User: The target is a bacterial DUF1330 domain-containing protein.

Target sequence: MSKVIQVVVYKSVSDPEKLAAYAVLARPAMEKAGAKFIARGVPFAVKEDGEAVRTIVIEWESMEAAENGYNSPDYQNALKALDNGAKRAFMYLDAD

Starting nanobody, numbered sequentially along the chain: DVQLVESGGGLVQPGGSLRLSCAASGFTISDYIMSWFRQAPGKEREFIGAISGKSGRLYYAVSEKGRFTISRDNSKNTLYLQMNSLRPEDTAVYYCAAHKVSPDQWDLDDVAYWGQGTLVTVSS

Advisor: Every structure and every effect on binding here is a computational call about a modelled interface, not a measurement.

User: In the first round, is Gly53→Lys in the binder's CDR2 bad news for binding?

Advisor: Yes, it's predicted to be very bad news. The backbone of Gly53 hydrogen-bonds to target Glu17, whereas with lysine the binder cannot be placed reliably. The loop may need glycine's flexibility or small size here.

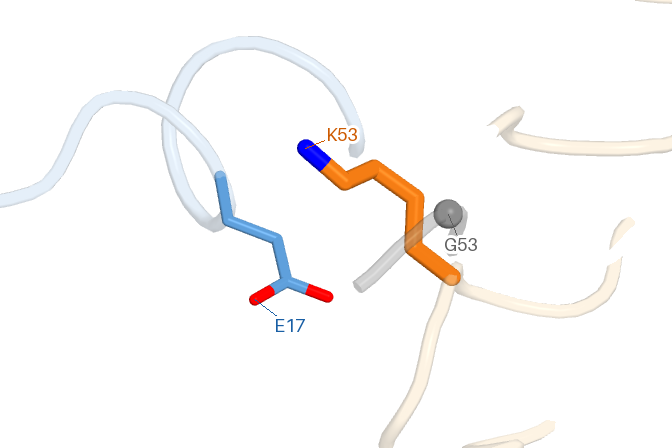
Gly53→Lys near target Glu17, with the old side chain in gray, the new one in orange and target residues in blue. Here and below, any dashes link polar atoms that lie close in one sampled model; the text goes by what most predictions agree on, which may be fewer bonds.

User: With Tyr59→Met in CDR2, is binding tightened or loosened?

Advisor: Loosened, by the look of the prediction. Tyr59 rests against target Ala21, Leu25 and Ala81, and the methionine variant has no dependable pose. A flexible chain probably covers this nonpolar patch less well than a broad ring. The starting design remains the reference.

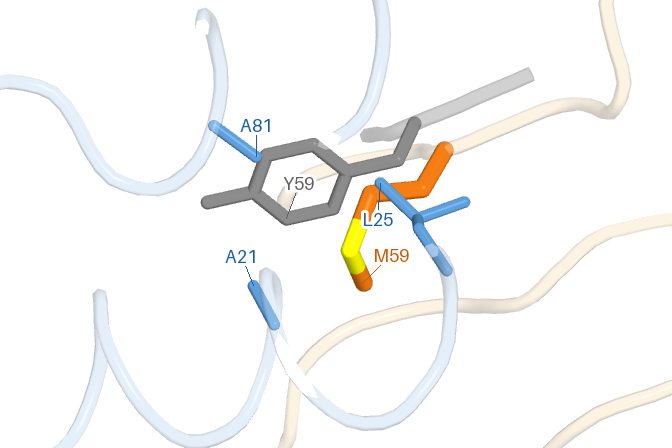
Tyr59→Met with target Ala21, Leu25 and Ala81.

User: Is Ser52→Ala in CDR2 an improvement over the reference?

Advisor: Yes, a large predicted improvement, and it becomes the reference. Alanine gives up serine's hydrogen bond to target Glu17 but still sits against that residue. Binder Val101 gains contact with target Glu17, and binder Leu108 with target Arg54. Since neighbouring CDR2 residues already bond to the glutamate, a small nonpolar group may seat it better than another hydroxyl.

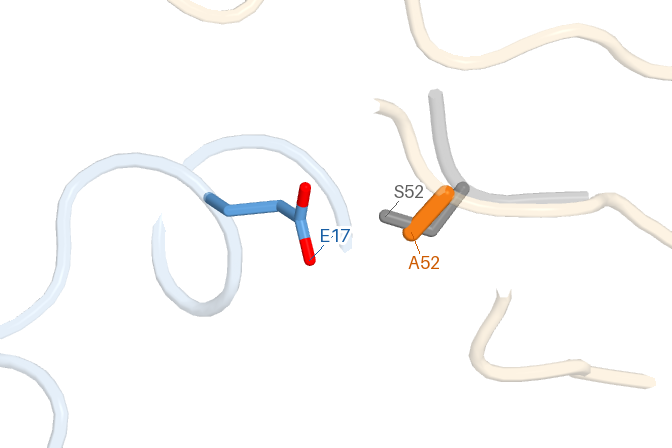
Ser52→Ala beside target Glu17.

User: Would Val101→His in CDR3 hurt the binder's grip?

Advisor: Yes, it is expected to weaken binding. Valine touches target Pro16 and Glu17, while histidine meets Ala20 instead. Binder Leu108 loses target Leu19 and Ala20, and binder Trp106 trades its packing against target Gly41 for Arg54. The larger, more polar ring seems to unsettle the loop.

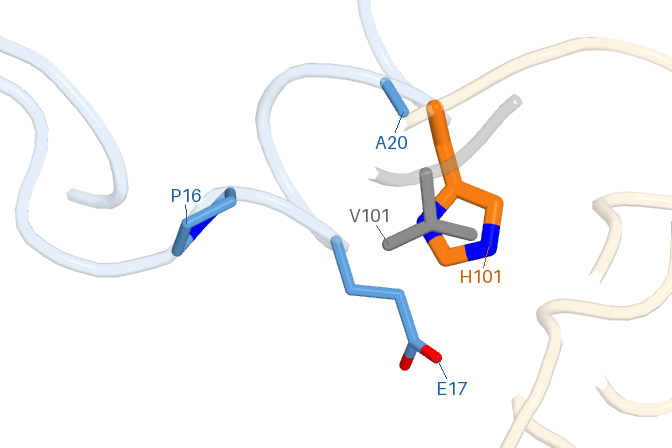
Val101→His with target Pro16, Glu17 and Ala20.

User: Estimate whether Ile33→Pro in CDR1 improves, impairs or maintains binding.

Advisor: It likely impairs it severely, according to the prediction. Ile33 lies against Ala20 and Ala21 on a target helix, and no trustworthy pose emerges with proline. Proline has less reach and no backbone NH, so it could disturb both packing and local structure.

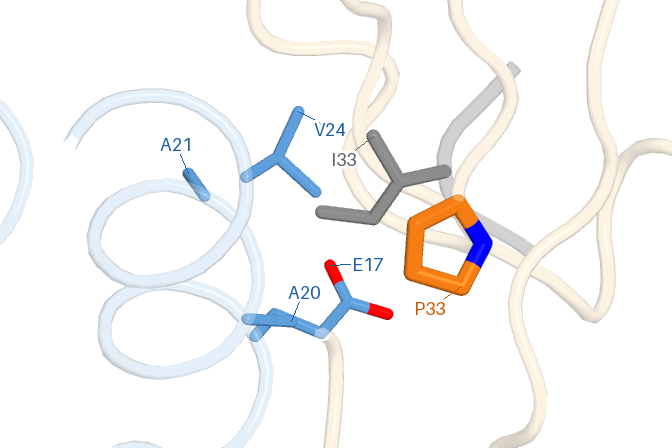
Ile33→Pro with target Glu17, Ala20, Ala21 and Val24.

User: Tell me plainly whether Ser55→Tyr in CDR2 helps or harms.

Advisor: It greatly harms predicted binding. Ser55 hydrogen-bonds to target Glu17 through both backbone and side chain, while the variant's placement is uncertain. Tyrosine also has a hydroxyl, but probably holds it too far out to serve.

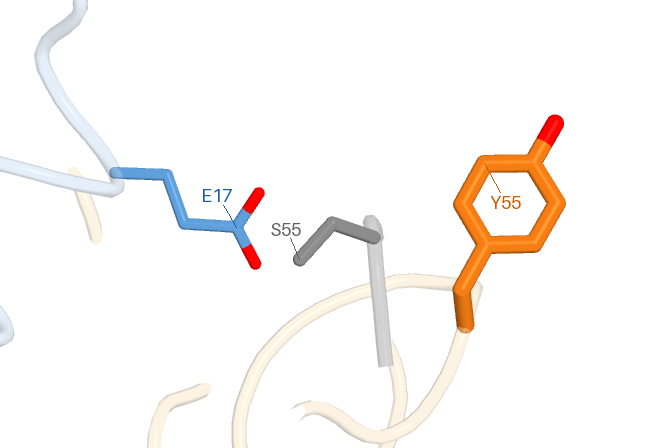
Ser55→Tyr beside target Glu17.

User: May I ask whether Asp110→Glu in CDR3 is bad news?

Advisor: No, it's predicted to be neither good nor bad, so the reference keeps aspartate. Asp110 forms salt bridges with target Arg27 and Arg40. The longer glutamate finds no lasting partner, and binder Trp106 loses target Gly41. The even result suggests these particular bridges are dispensable.

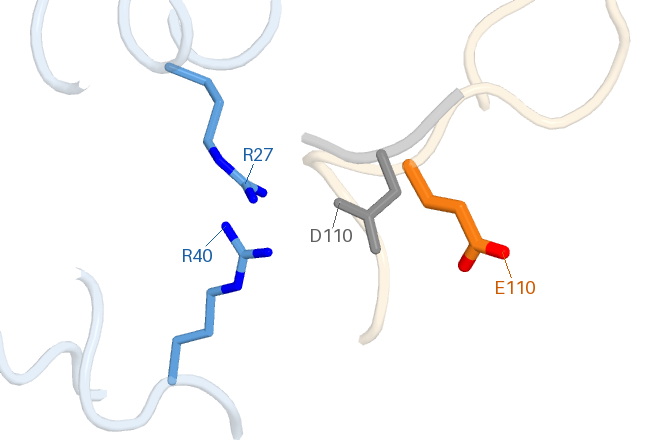
Asp110→Glu with target Arg27 and Arg40.

User: Does Ser55→His tighten or loosen binding?

Advisor: It loosens it sharply, as modelled. Serine's two hydrogen bonds to target Glu17 give way to a complex with no reliable arrangement. Histidine can form hydrogen bonds too, so, as with tyrosine, bulk is the likelier problem.

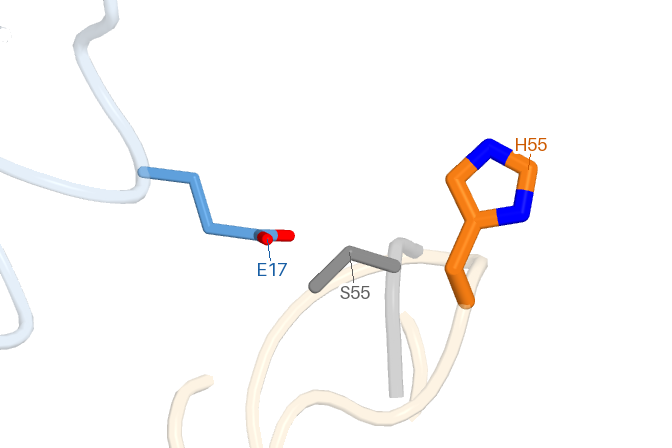
Ser55→His near target Glu17, with the variant laid onto the earlier design's pose.

User: Is the Val101→Lys variant an improvement over the reference?

Advisor: No, it's a big step backward in predicted binding. Valine's contacts with target Pro16 and Glu17 go, and lysine makes no steady ones. Binder Arg57 loses its salt bridge to target Glu17 and its proximity to the like-charged Lys18, and binder Trp106 leaves target Gly41. Together with histidine, this points to a compact nonpolar residue at 101.

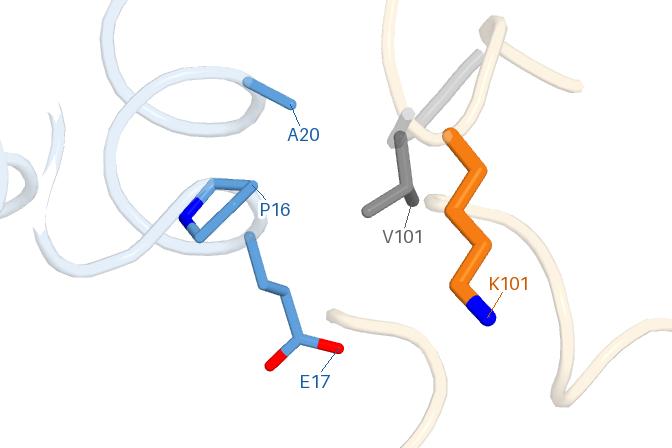
Val101→Lys with target Pro16, Glu17 and Ala20.

User: Would Ala52→Val hurt the grip on the target?

Advisor: Yes, the computed grip is far weaker. Valine still touches target Glu17, but binder Arg57 and Val101 lose their contacts with that glutamate, and Arg57 no longer lies near target Lys18. Two extra methyl groups may be enough to crowd the site.

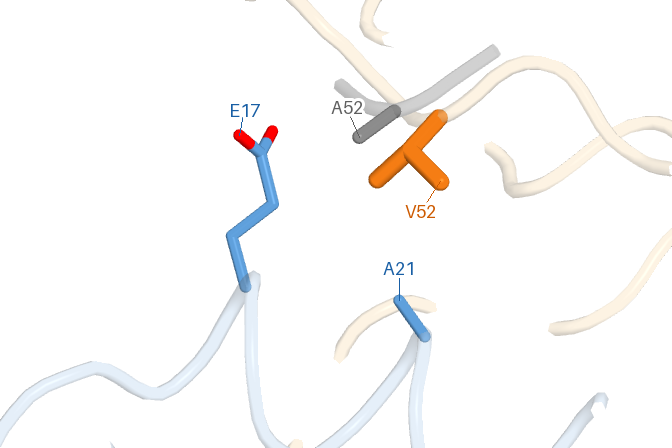
Ala52→Val with target Glu17 and Ala21.

User: What is your estimate for Leu108→Phe in CDR3: does it improve, impair or maintain binding?

Advisor: It likely improves it, going by the prediction, and the replacement joins Ala52 in the reference. Leucine touches target Leu19, Ala20, Ala23 and Arg54, whereas phenylalanine keeps only Ala23 in this round. An aromatic ring may suit the helix surface, but the contacts don't explain the gain.

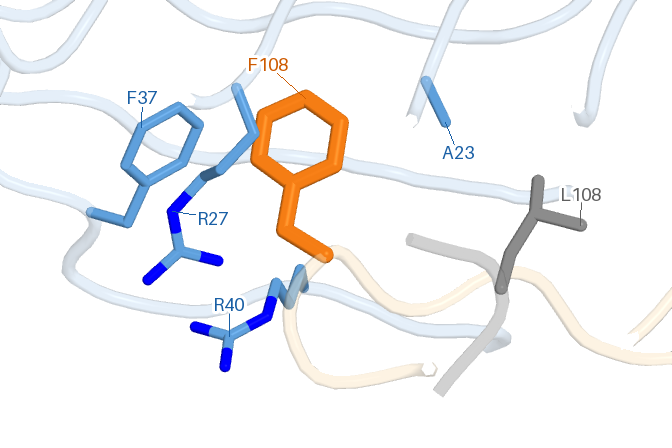
Leu108→Phe with target Ala23, Arg27, Phe37 and Arg40, the old binder laid onto the new pose.

User: On this new reference, does Ser55→Tyr help or harm?

Advisor: It harms predicted binding, again severely. Serine's hydrogen bonds to target Glu17 vanish, and tyrosine holds no stable contact. Binder Ala52 and Arg57 also lose Glu17, suggesting that the ring disrupts the whole cluster around it.

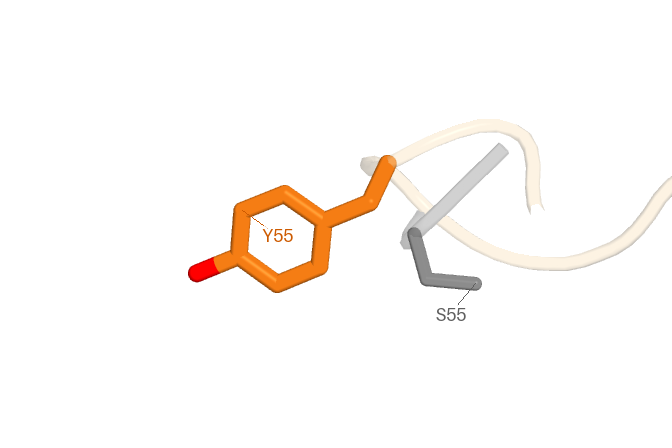
Ser55→Tyr with the old binder laid onto the new pose and no target residue close enough to draw.

User: Is Ser102→Asp in CDR3 bad news for binding?

Advisor: No, the prediction is good news, and Asp102 enters the reference. Serine only grazes target Arg54, and aspartate has no persistent target contact, but binder Pro103 now meets target Leu19. The benefit may be indirect, through the shape of the loop.

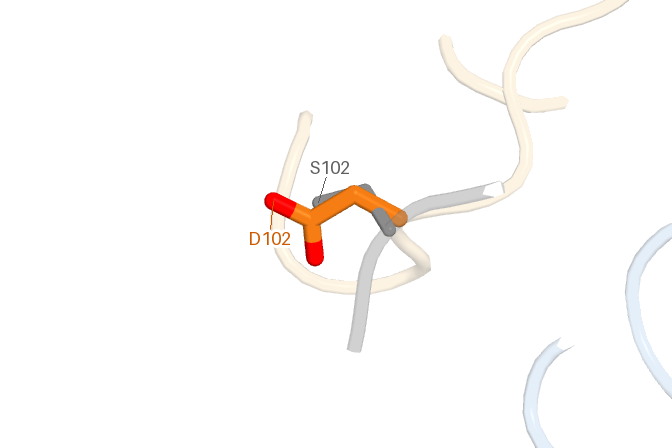
Ser102→Asp, with no target residue near enough to draw.

User: With Ala52→Ser, restoring the starting residue, is binding tightened or loosened?

Advisor: Greatly loosened, by the look of the model. Serine keeps touching target Glu17 and regains its hydrogen bond. However, binder Arg57 loses its salt bridge to Glu17 and its packing against target Lys18, and binder Pro103 loses target Leu19. An added hydrogen bond apparently can cost more in neighbouring contacts than it brings.

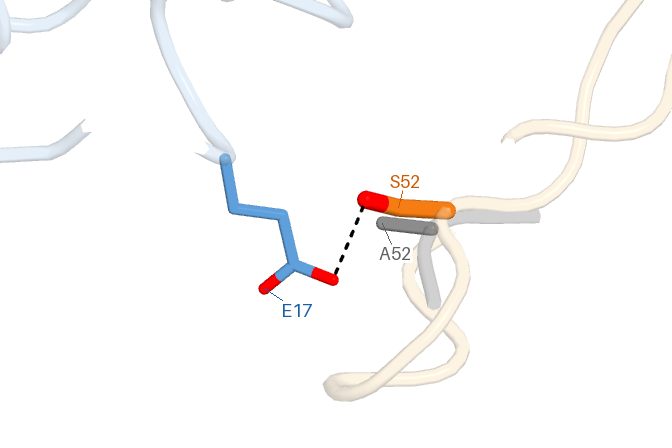
Ala52→Ser beside target Glu17.

User: Does Trp106→Thr in CDR3 improve on the reference?

Advisor: No, it's predicted to be on par, so tryptophan stays. Trp106 leans on target Arg40 and makes a backbone hydrogen bond to target Arg54, while threonine merely brushes those residues and Gly41. The large ring seems to contribute little.

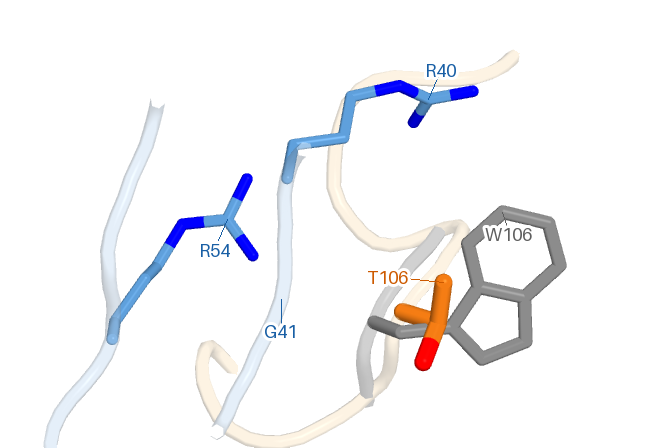
Trp106→Thr with target Arg40, Gly41 and Arg54.

User: Would Ile33→Tyr hurt the binder's grip?

Advisor: Yes, it is expected to weaken it greatly. Tyrosine keeps isoleucine's contacts with target Ala20, Ala21 and Val24 and adds hydrogen bonds to the backbone and side chain of Glu17. Binder Phe47 and Val62 also gain target Pro28 and Asp74, respectively. Yet Glu17 loses its packing with binder Ala52 and its backbone hydrogen bonds from Lys54 and Ser55. Tyrosine appears to displace CDR2 from the glutamate.

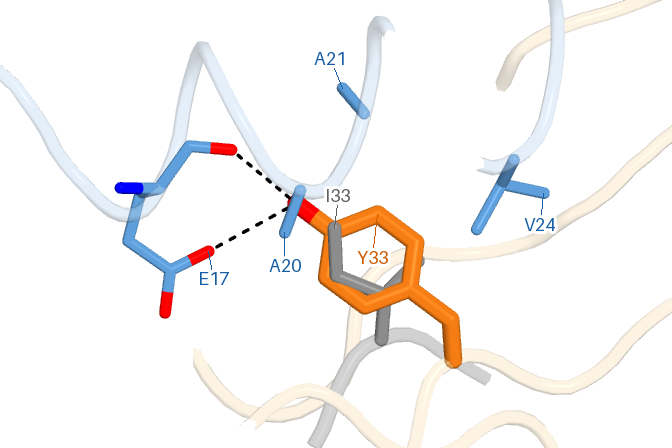
Ile33→Tyr with target Glu17, Ala20, Ala21 and Val24.

User: Which design ranks best overall?

Advisor: The one carrying Ser52→Ala, Ser102→Asp and Leu108→Phe. Its predicted binding is far better than the starting design's, and its interface is modelled with moderate confidence.

Its sequence: DVQLVESGGGLVQPGGSLRLSCAASGFTISDYIMSWFRQAPGKEREFIGAIAGKSGRLYYAVSEKGRFTISRDNSKNTLYLQMNSLRPEDTAVYYCAAHKVDPDQWDFDDVAYWGQGTLVTVSS

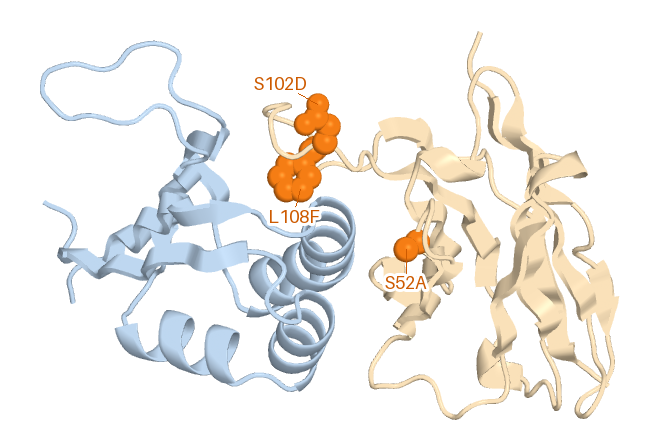
The final complex, with the target in pale blue, the binder in pale orange and the side chains that differ from the start as orange spheres.

User: What does this target want from a binder?

Advisor: Above all, the predictions favor a close fit of CDR2 around target Glu17: alanine at 52, glycine at 53 and serine at 55, with backbone hydrogen bonds from 53 through 55 and a salt bridge from Arg57.

Along the target helix from Leu19 to Leu25, they favor nonpolar packing from binder Ile33 and a compact Val101, with aromatic rings at 59 and 108. Aspartate is preferred to serine at 102, perhaps indirectly. Binder Asp109 and Asp110 pair with target Arg27 and Arg40, although 109 is untested and 110 tolerates glutamate, much as 106 tolerates threonine.

They disfavor serine or valine at 52, lysine at 53, rings at 55, proline or tyrosine at 33, methionine at 59, and larger polar or charged residues at 101. Extra hydrogen bonds are not expected to pay when they disturb the contacts around target Glu17.